# Tuning a minibinder against a ribosomal protein S18 acetyltransferase

The binder covers an exposed helix, the neighbouring strands and a set of aromatic-rich loops on a bacterial ribosomal protein S18-alanine N-acetyltransferase. The 65-residue starting design lays its first and third helices against this surface and extends its C-terminal tail among the loops.

Target: MPSDNLAFAELTADHLHDVLHIERDSFADPWSLSAFRNFIVLYRTSWVALLDKKVAGYLVTQWVLDEVHILNLATDKSMRRNGVASFLLDFLFERAVRQRMADVYLEVRESNESAKALYRRYGFAELGIRKSYYHDGENALVMHRRVRKTERPEEAEGE

Starting binder: MKMTPEEKEVVEEIVDEDVERYKDRGNIEEQAEIIKEALRDPEITLEEILKLLVKFGFGVPESPR

Here is the predicted structure of the unmutated complex.
Amino acid sequence: MPSDNLAFAELTADHLHDVLHIERDSFADPWSLSAFRNFIVLYRTSWVALLDKKVAGYLVTQWVLDEVHILNLATDKSMRRNGVASFLLDFLFERAVRQRMADVYLEVRESNESAKALYRRYGFAELGIRKSYYHDGENALVMHRRVRKTERPEEAEGE
Amino acid sequence: MKMTPEEKEVVEEIVDEDVERYKDRGNIEEQAEIIKEALRDPEITLEEILKLLVKFGFGVPESPR
């Protein structure tokens, strides 16, 4: 499916059935319905990607001060290779620039090589480790990116 | 912006659930009371409460990835 069939919408209660289906199919420790609902009520910074009007993926974020925290990102397995995760991340960064945010943070399982590769392509770098972050005792890798990249090293350090 | 009743109810649910889930953390009940006292202020904003939730680590599930 070409990327011009993708659209985004704010994640609302109407999406929750489809979002939970993807969540439970994607993860061993899925979020609960109430976790998604809490972010819908308290935060207005979560989105779905729609492919031909069907929920193809979602992004849940938390924005505090000038920081954006990516809390959850998933795509429907049956709609993979349509650029859904990239579509959601592109919109996130476009929005973060417009809202003058400074930094984006996330956690991933230290063992999750595919997620780390995705985030490295988006300019995230490893910042640190949160020991025993997950219920099964696995560490989380904390990754970080500035919303706007520093374009020139001499501007950052001077010459 | 002042919080809506639904927003206050969701925050209280988060706090109560996290106190029960993490009852072994030594200062969880003190932190919960700070948030609940802030909710009693009729002028409290959602942004102010969200800062407390983030500061104390309430209501943020583990990243599932």

All structures and outcomes here come from model prediction, and none from experiment. Each step mutates the binder and is compared with the incumbent, the best design so far.

## The helix contact around target L42

Q: What do V10F in the first helix and L46M in the third do?

A: Predicted binding is far weaker. Both original residues touch target L42, and V10 also meets N38 and V41. The variant has no reliable pose, so crowding by phenylalanine is only an inference.

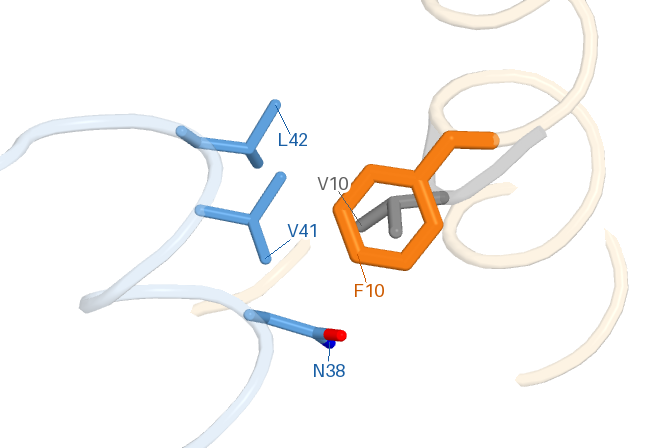
V10F beside target N38, V41 and L42, with the old side chain gray, the new one orange and target residues blue. Each close-up shows one of several predicted models, with close polar atoms joined by dashes; only those that persist from model to model count as bonds in the text.

Q: How do V10Y and L46W fare at the same positions?

A: They score far below the incumbent, and the model cannot place the binder with confidence. Two large rings may not fit where compact aliphatic side chains share target L42.

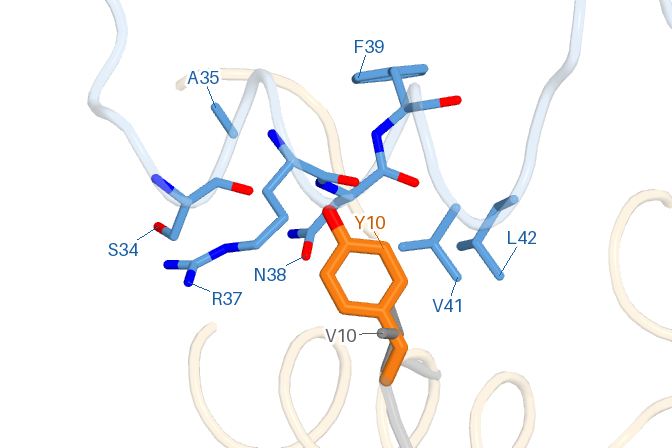
V10Y, laid onto the earlier pose, near target N38, V41 and L42.

## The tail and its supporting helices

Q: What follows from E62A and S63F in the tail?

A: The variant is less likely to bind, by the model. Alanine only grazes target Y133 and H135, where glutamate makes close contact and hydrogen bonds to H135. F63 leans on target Y134 and H135 but gives up serine's bond to the E107 backbone. Binder R65 also loses its bonds to target L73 and R109, suggesting a displaced tail.

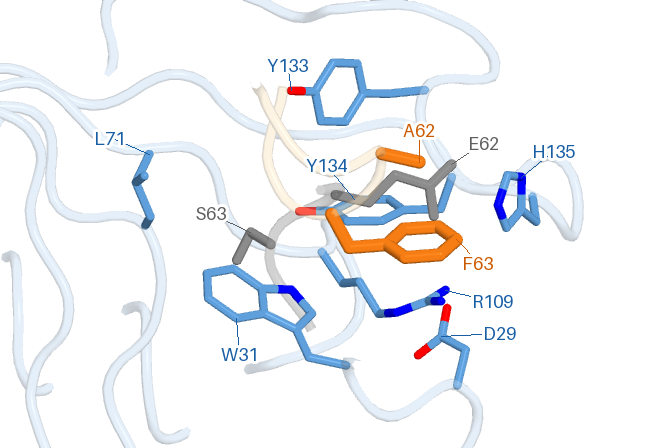
S63F and E62A near target W31, Y133, Y134 and H135.

Q: What about V10E with E62P?

A: The pair is predicted to be very harmful, and no dependable pose emerges. Glutamate would put a charge beside the target's nonpolar V41 and L42. Proline lacks a backbone NH and restricts the tail where E62's backbone bonds to target W31. Either could be responsible.

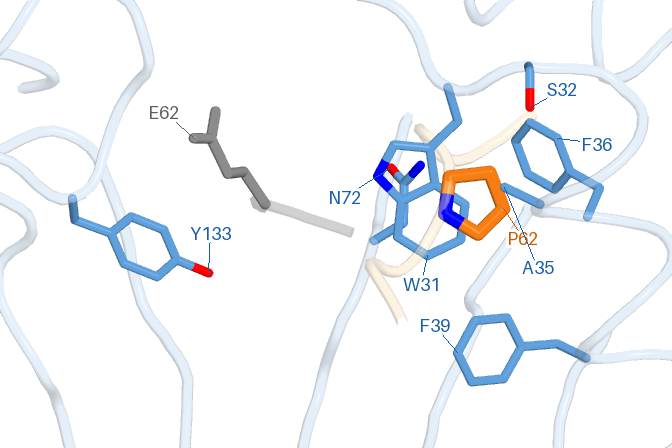
E62P, laid onto the earlier pose, near target W31, F39 and Y133.

Q: How does the design respond to V10M and K51M?

A: It is far inferior by the score. The incumbent's K51 rests against target L65, a reasonable neighbour for methionine, so suspicion falls on lengthening V10. With the placement uncertain, contacts cannot confirm this.

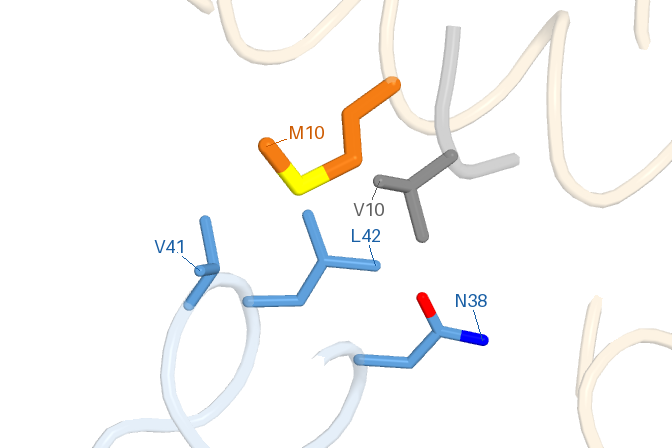
V10M beside target N38, V41 and L42.

Q: What happens with P61Y and P64N in the tail?

A: Predicted binding becomes much weaker, with no trustworthy pose. In the incumbent, P61 sits against target W31 and F39, and P64 against F27, W31 and N72. Prolines stack well on aromatic rings and stiffen a chain, and both benefits may be lost here.

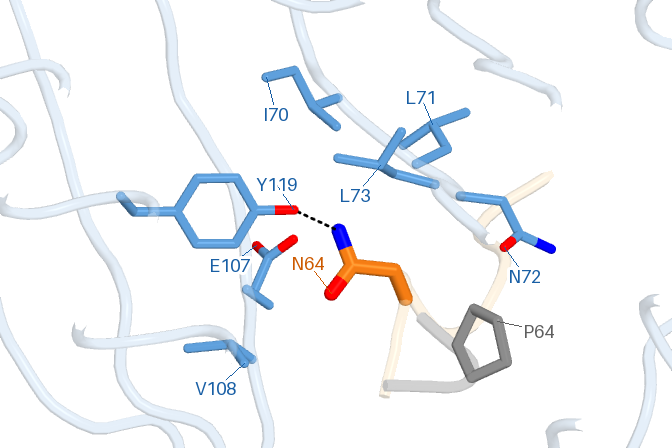
P64N near target L71, N72, L73 and E107.

Q: Where do E7Y in the first helix and E62I lead?

A: To a design much less likely to bind, by the model. E7 originally touches target L42, and E62 has a side-chain hydrogen bond to H135 that isoleucine cannot make. The model settles on no clear arrangement, leaving the cause open.

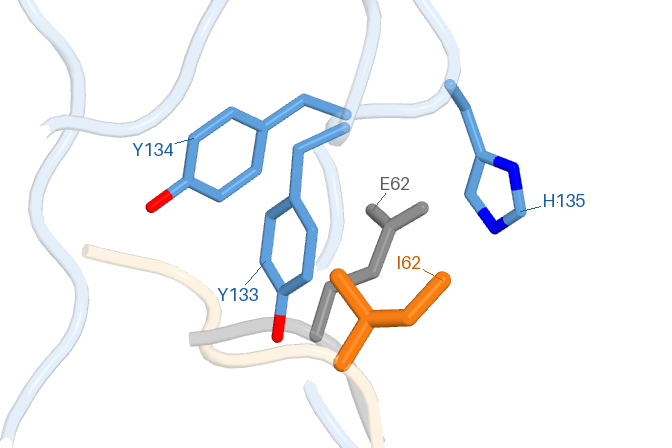
E62I beside target Y133, Y134 and H135.

## The helical face along target V41 to Y43

Q: What is the effect of E6N in the first helix and L50I in the third?

A: They are predicted to be harmless, with about the same score, and the starting design remains the incumbent. The shorter N6 hardly reaches target V41, while I50 keeps Y43 but loses L42. Binder E62 also sheds contacts with target Y133 and Y134. These particular contacts appear dispensable.

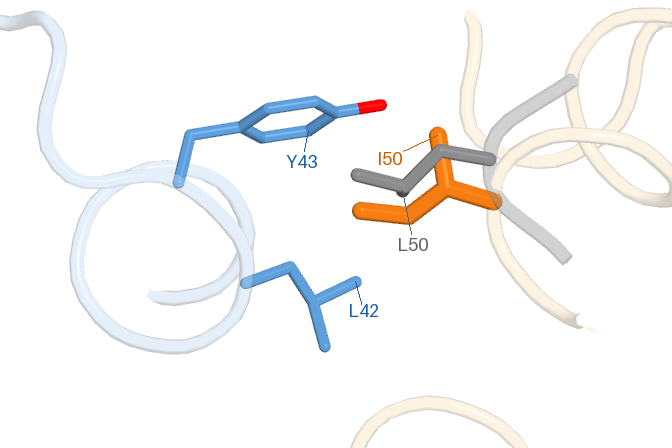
L50I beside target L42 and Y43.

Q: And V10L with L50H?

A: This variant scores below the incumbent. The binder adopts a different pose, with L10 against target R37 and V41, away from N38 and L42. H50 still meets target L42 and Y43, though it is a more polar partner for them. The longer leucine may push the first helix out of its seat.

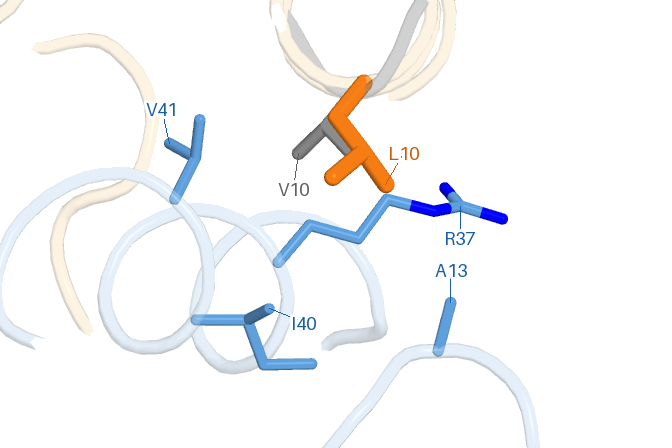
V10L near target R37, I40 and V41, with the old binder laid onto the new pose.

## The tail tip and the third helix

Q: What do E62K and R65F do in the tail?

A: Predicted binding is stronger, and this design becomes the incumbent. R65's hydrogen bonds to target L73 and N112 go, but F65 nestles among F27, N72, L73, V108 and Y119 and keeps the backbone bond to R109. That largely nonpolar pocket plausibly suits a ring better than a charge. K62 removes a like charge near target D29 and bonds to the Y133 backbone, although the H135 contacts go. Binder S63 gains a hydrogen bond to target Y134. The two mutations' shares cannot be separated.

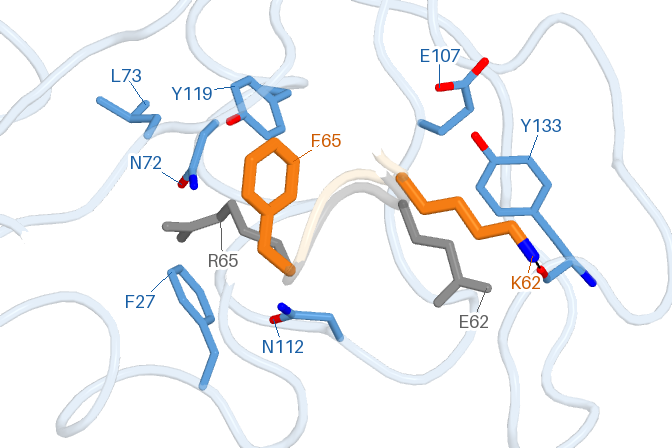
R65F and E62K among target F27, N72, L73, Y119 and Y133.

Q: How do V10L and L50F fare on this background?

A: They score far below the incumbent and yield no credible pose. Both enlarge side chains that meet target L42, so overcrowding is a reasonable guess.

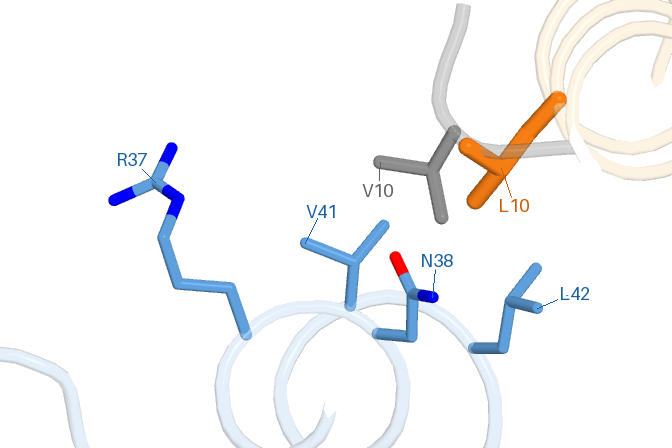
V10L beside target R37, N38, V41 and L42.

Q: What if S63F is combined with the reversion F65R?

A: The result is far inferior by the score. R65 forms salt bridges with target E23 and D29, but abandons L73, V108, Y119 and the backbone bond to R109. F63 lies against target Y133, Y134 and H135, without serine's bonds to E107 and Y134. The new charge pairs apparently do not repay the tail's rearrangement.

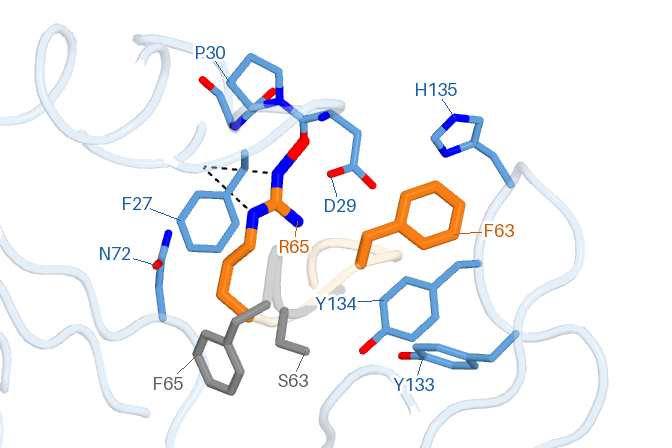
F65R and S63F near target F27, D29, W31 and Y134.

Q: What comes of L46I and K62L?

A: Together they are predicted to be harmful. I46 only brushes target L42, which leucine contacts more fully. L62 touches target Y133, Y134 and H135 and keeps the backbone bond to W31, but lysine's bond to the Y133 backbone disappears. Either loss could explain the decline.

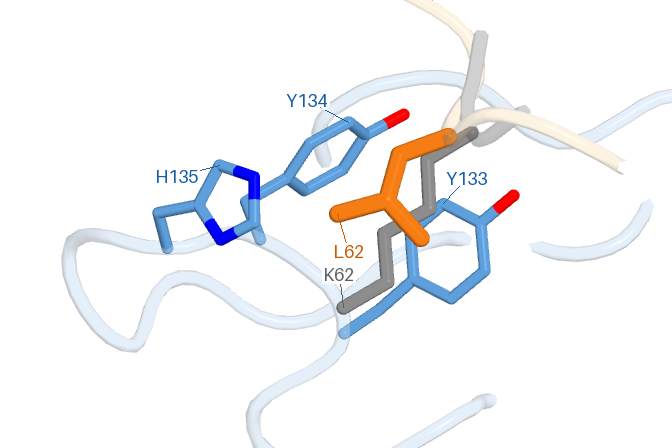
K62L beside target Y133, Y134 and H135.

## The helices at target V41 and the strands

Q: What do E6L in the first helix and V54W in the third bring?

A: A design more likely to bind, by the model, which takes over as incumbent. L6 offers target V41 a nonpolar partner in place of glutamate. V54 touches only target V64, whereas tryptophan spreads across Q62, V64 and H69. The strands seem to have room for a broad ring, though either mutation may drive the gain.

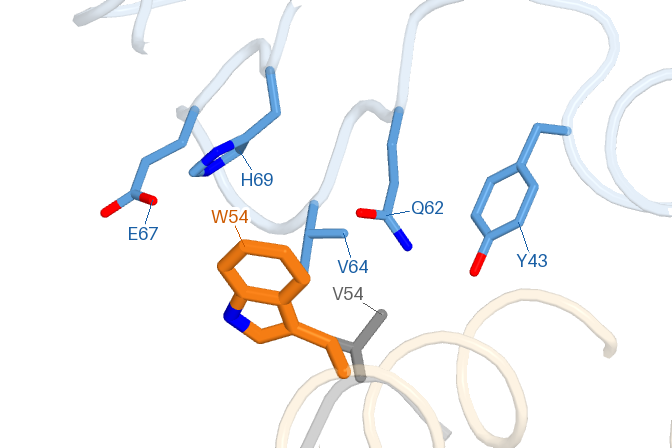
V54W near target Q62, V64 and H69.

Q: How does L6Y with K51I compare?

A: It scores above the incumbent and replaces it. Y6 keeps the contact with target V41 and adds a hydrogen bond to R37, which leucine's side chain cannot offer. I51 settles against target L65, which lysine only skims at this stage. Binder V10 also gains contact with target R37. Both mutations look well matched, but neither is tested alone.

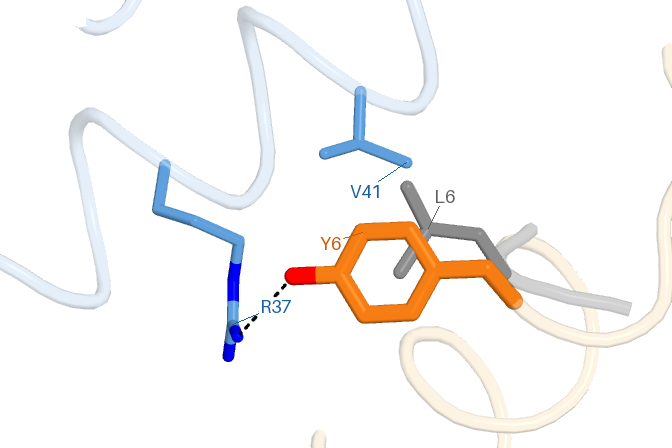
L6Y beside target R37 and V41.

## The tail among the aromatic loops

Q: What happens with E13T in the first helix and F65A?

A: Predicted binding is weaker. T13 loses glutamate's salt bridge with target R37 and finds no lasting contact. A65 retains target F27 and the backbone bond to R109, but no longer reaches N72, L73, V108 or Y119. Both the vacated pocket and the missing charge pair probably cost something.

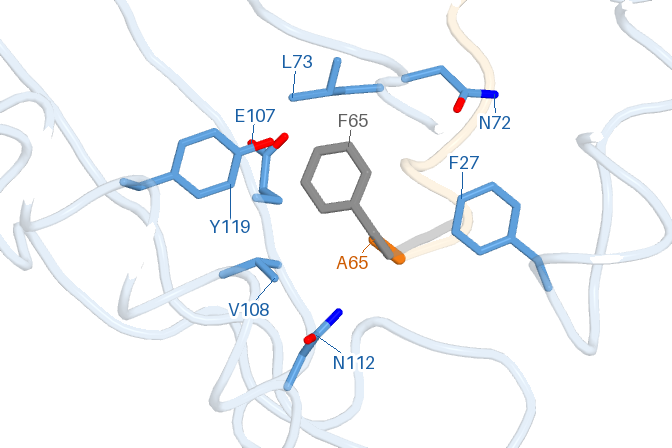
F65A among target F27, L73, V108 and Y119.

Q: What do P61V and S63W do?

A: They leave the design far less likely to bind, by the model. V61 keeps target W31 but loses F39. W63 lies against target D29, Y134 and H135, without serine's hydrogen bonds to E107 and Y134, and binder V60 leaves target L71. As with phenylalanine, a ring at 63 seems to unseat the tail.

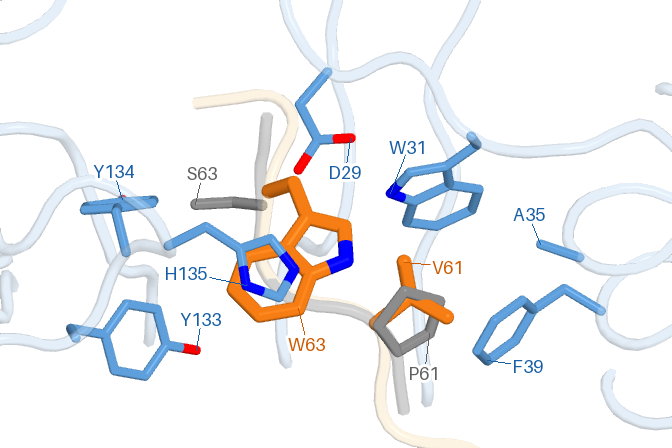
S63W and P61V near target D29, W31, F39 and Y134.

## What this target wants from a binder

The best design overall comes from the L6Y and K51I step. It carries E6Y, K51I, V54W, E62K and R65F relative to the start, scores far above it and has a confidently predicted interface.

Final binder: MKMTPYEKEVVEEIVDEDVERYKDRGNIEEQAEIIKEALRDPEITLEEILILLWKFGFGVPKSPF

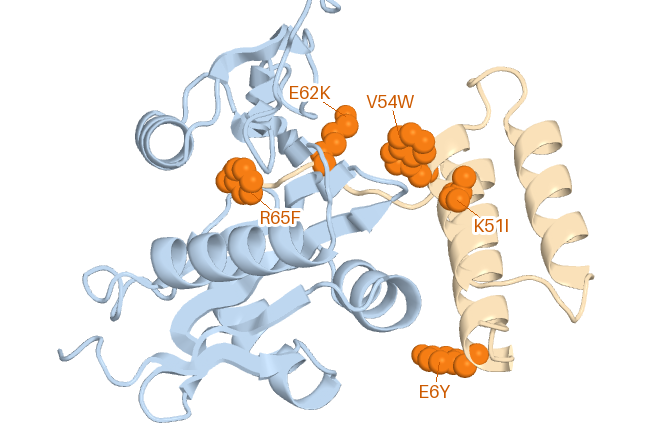
The final complex, with the target pale blue, the binder pale orange and side chains that differ from the start as orange spheres.

Every step changes two residues, so preferences at single positions are inferences. In the tail, the predictions favor an aromatic ring at 65 for the pocket lined by target F27, L73, V108 and Y119. They favor a small hydrogen-bonding serine at 63, prolines at 61 and 64 against target W31, and lysine at 62 near target D29 and Y133.

On the helices, they favor a compact valine at 10 and leucine at 46 against target L42, with leucine or isoleucine at 50. Tyrosine at 6 and glutamate at 13 engage target R37, while isoleucine at 51 and tryptophan at 54 cover target L65 and V64.

The changes to avoid, judging by the predictions, are larger or charged residues at 10, rings at 63, nonpolar replacements at 62, loss of the tail prolines and removal of the ring at 65.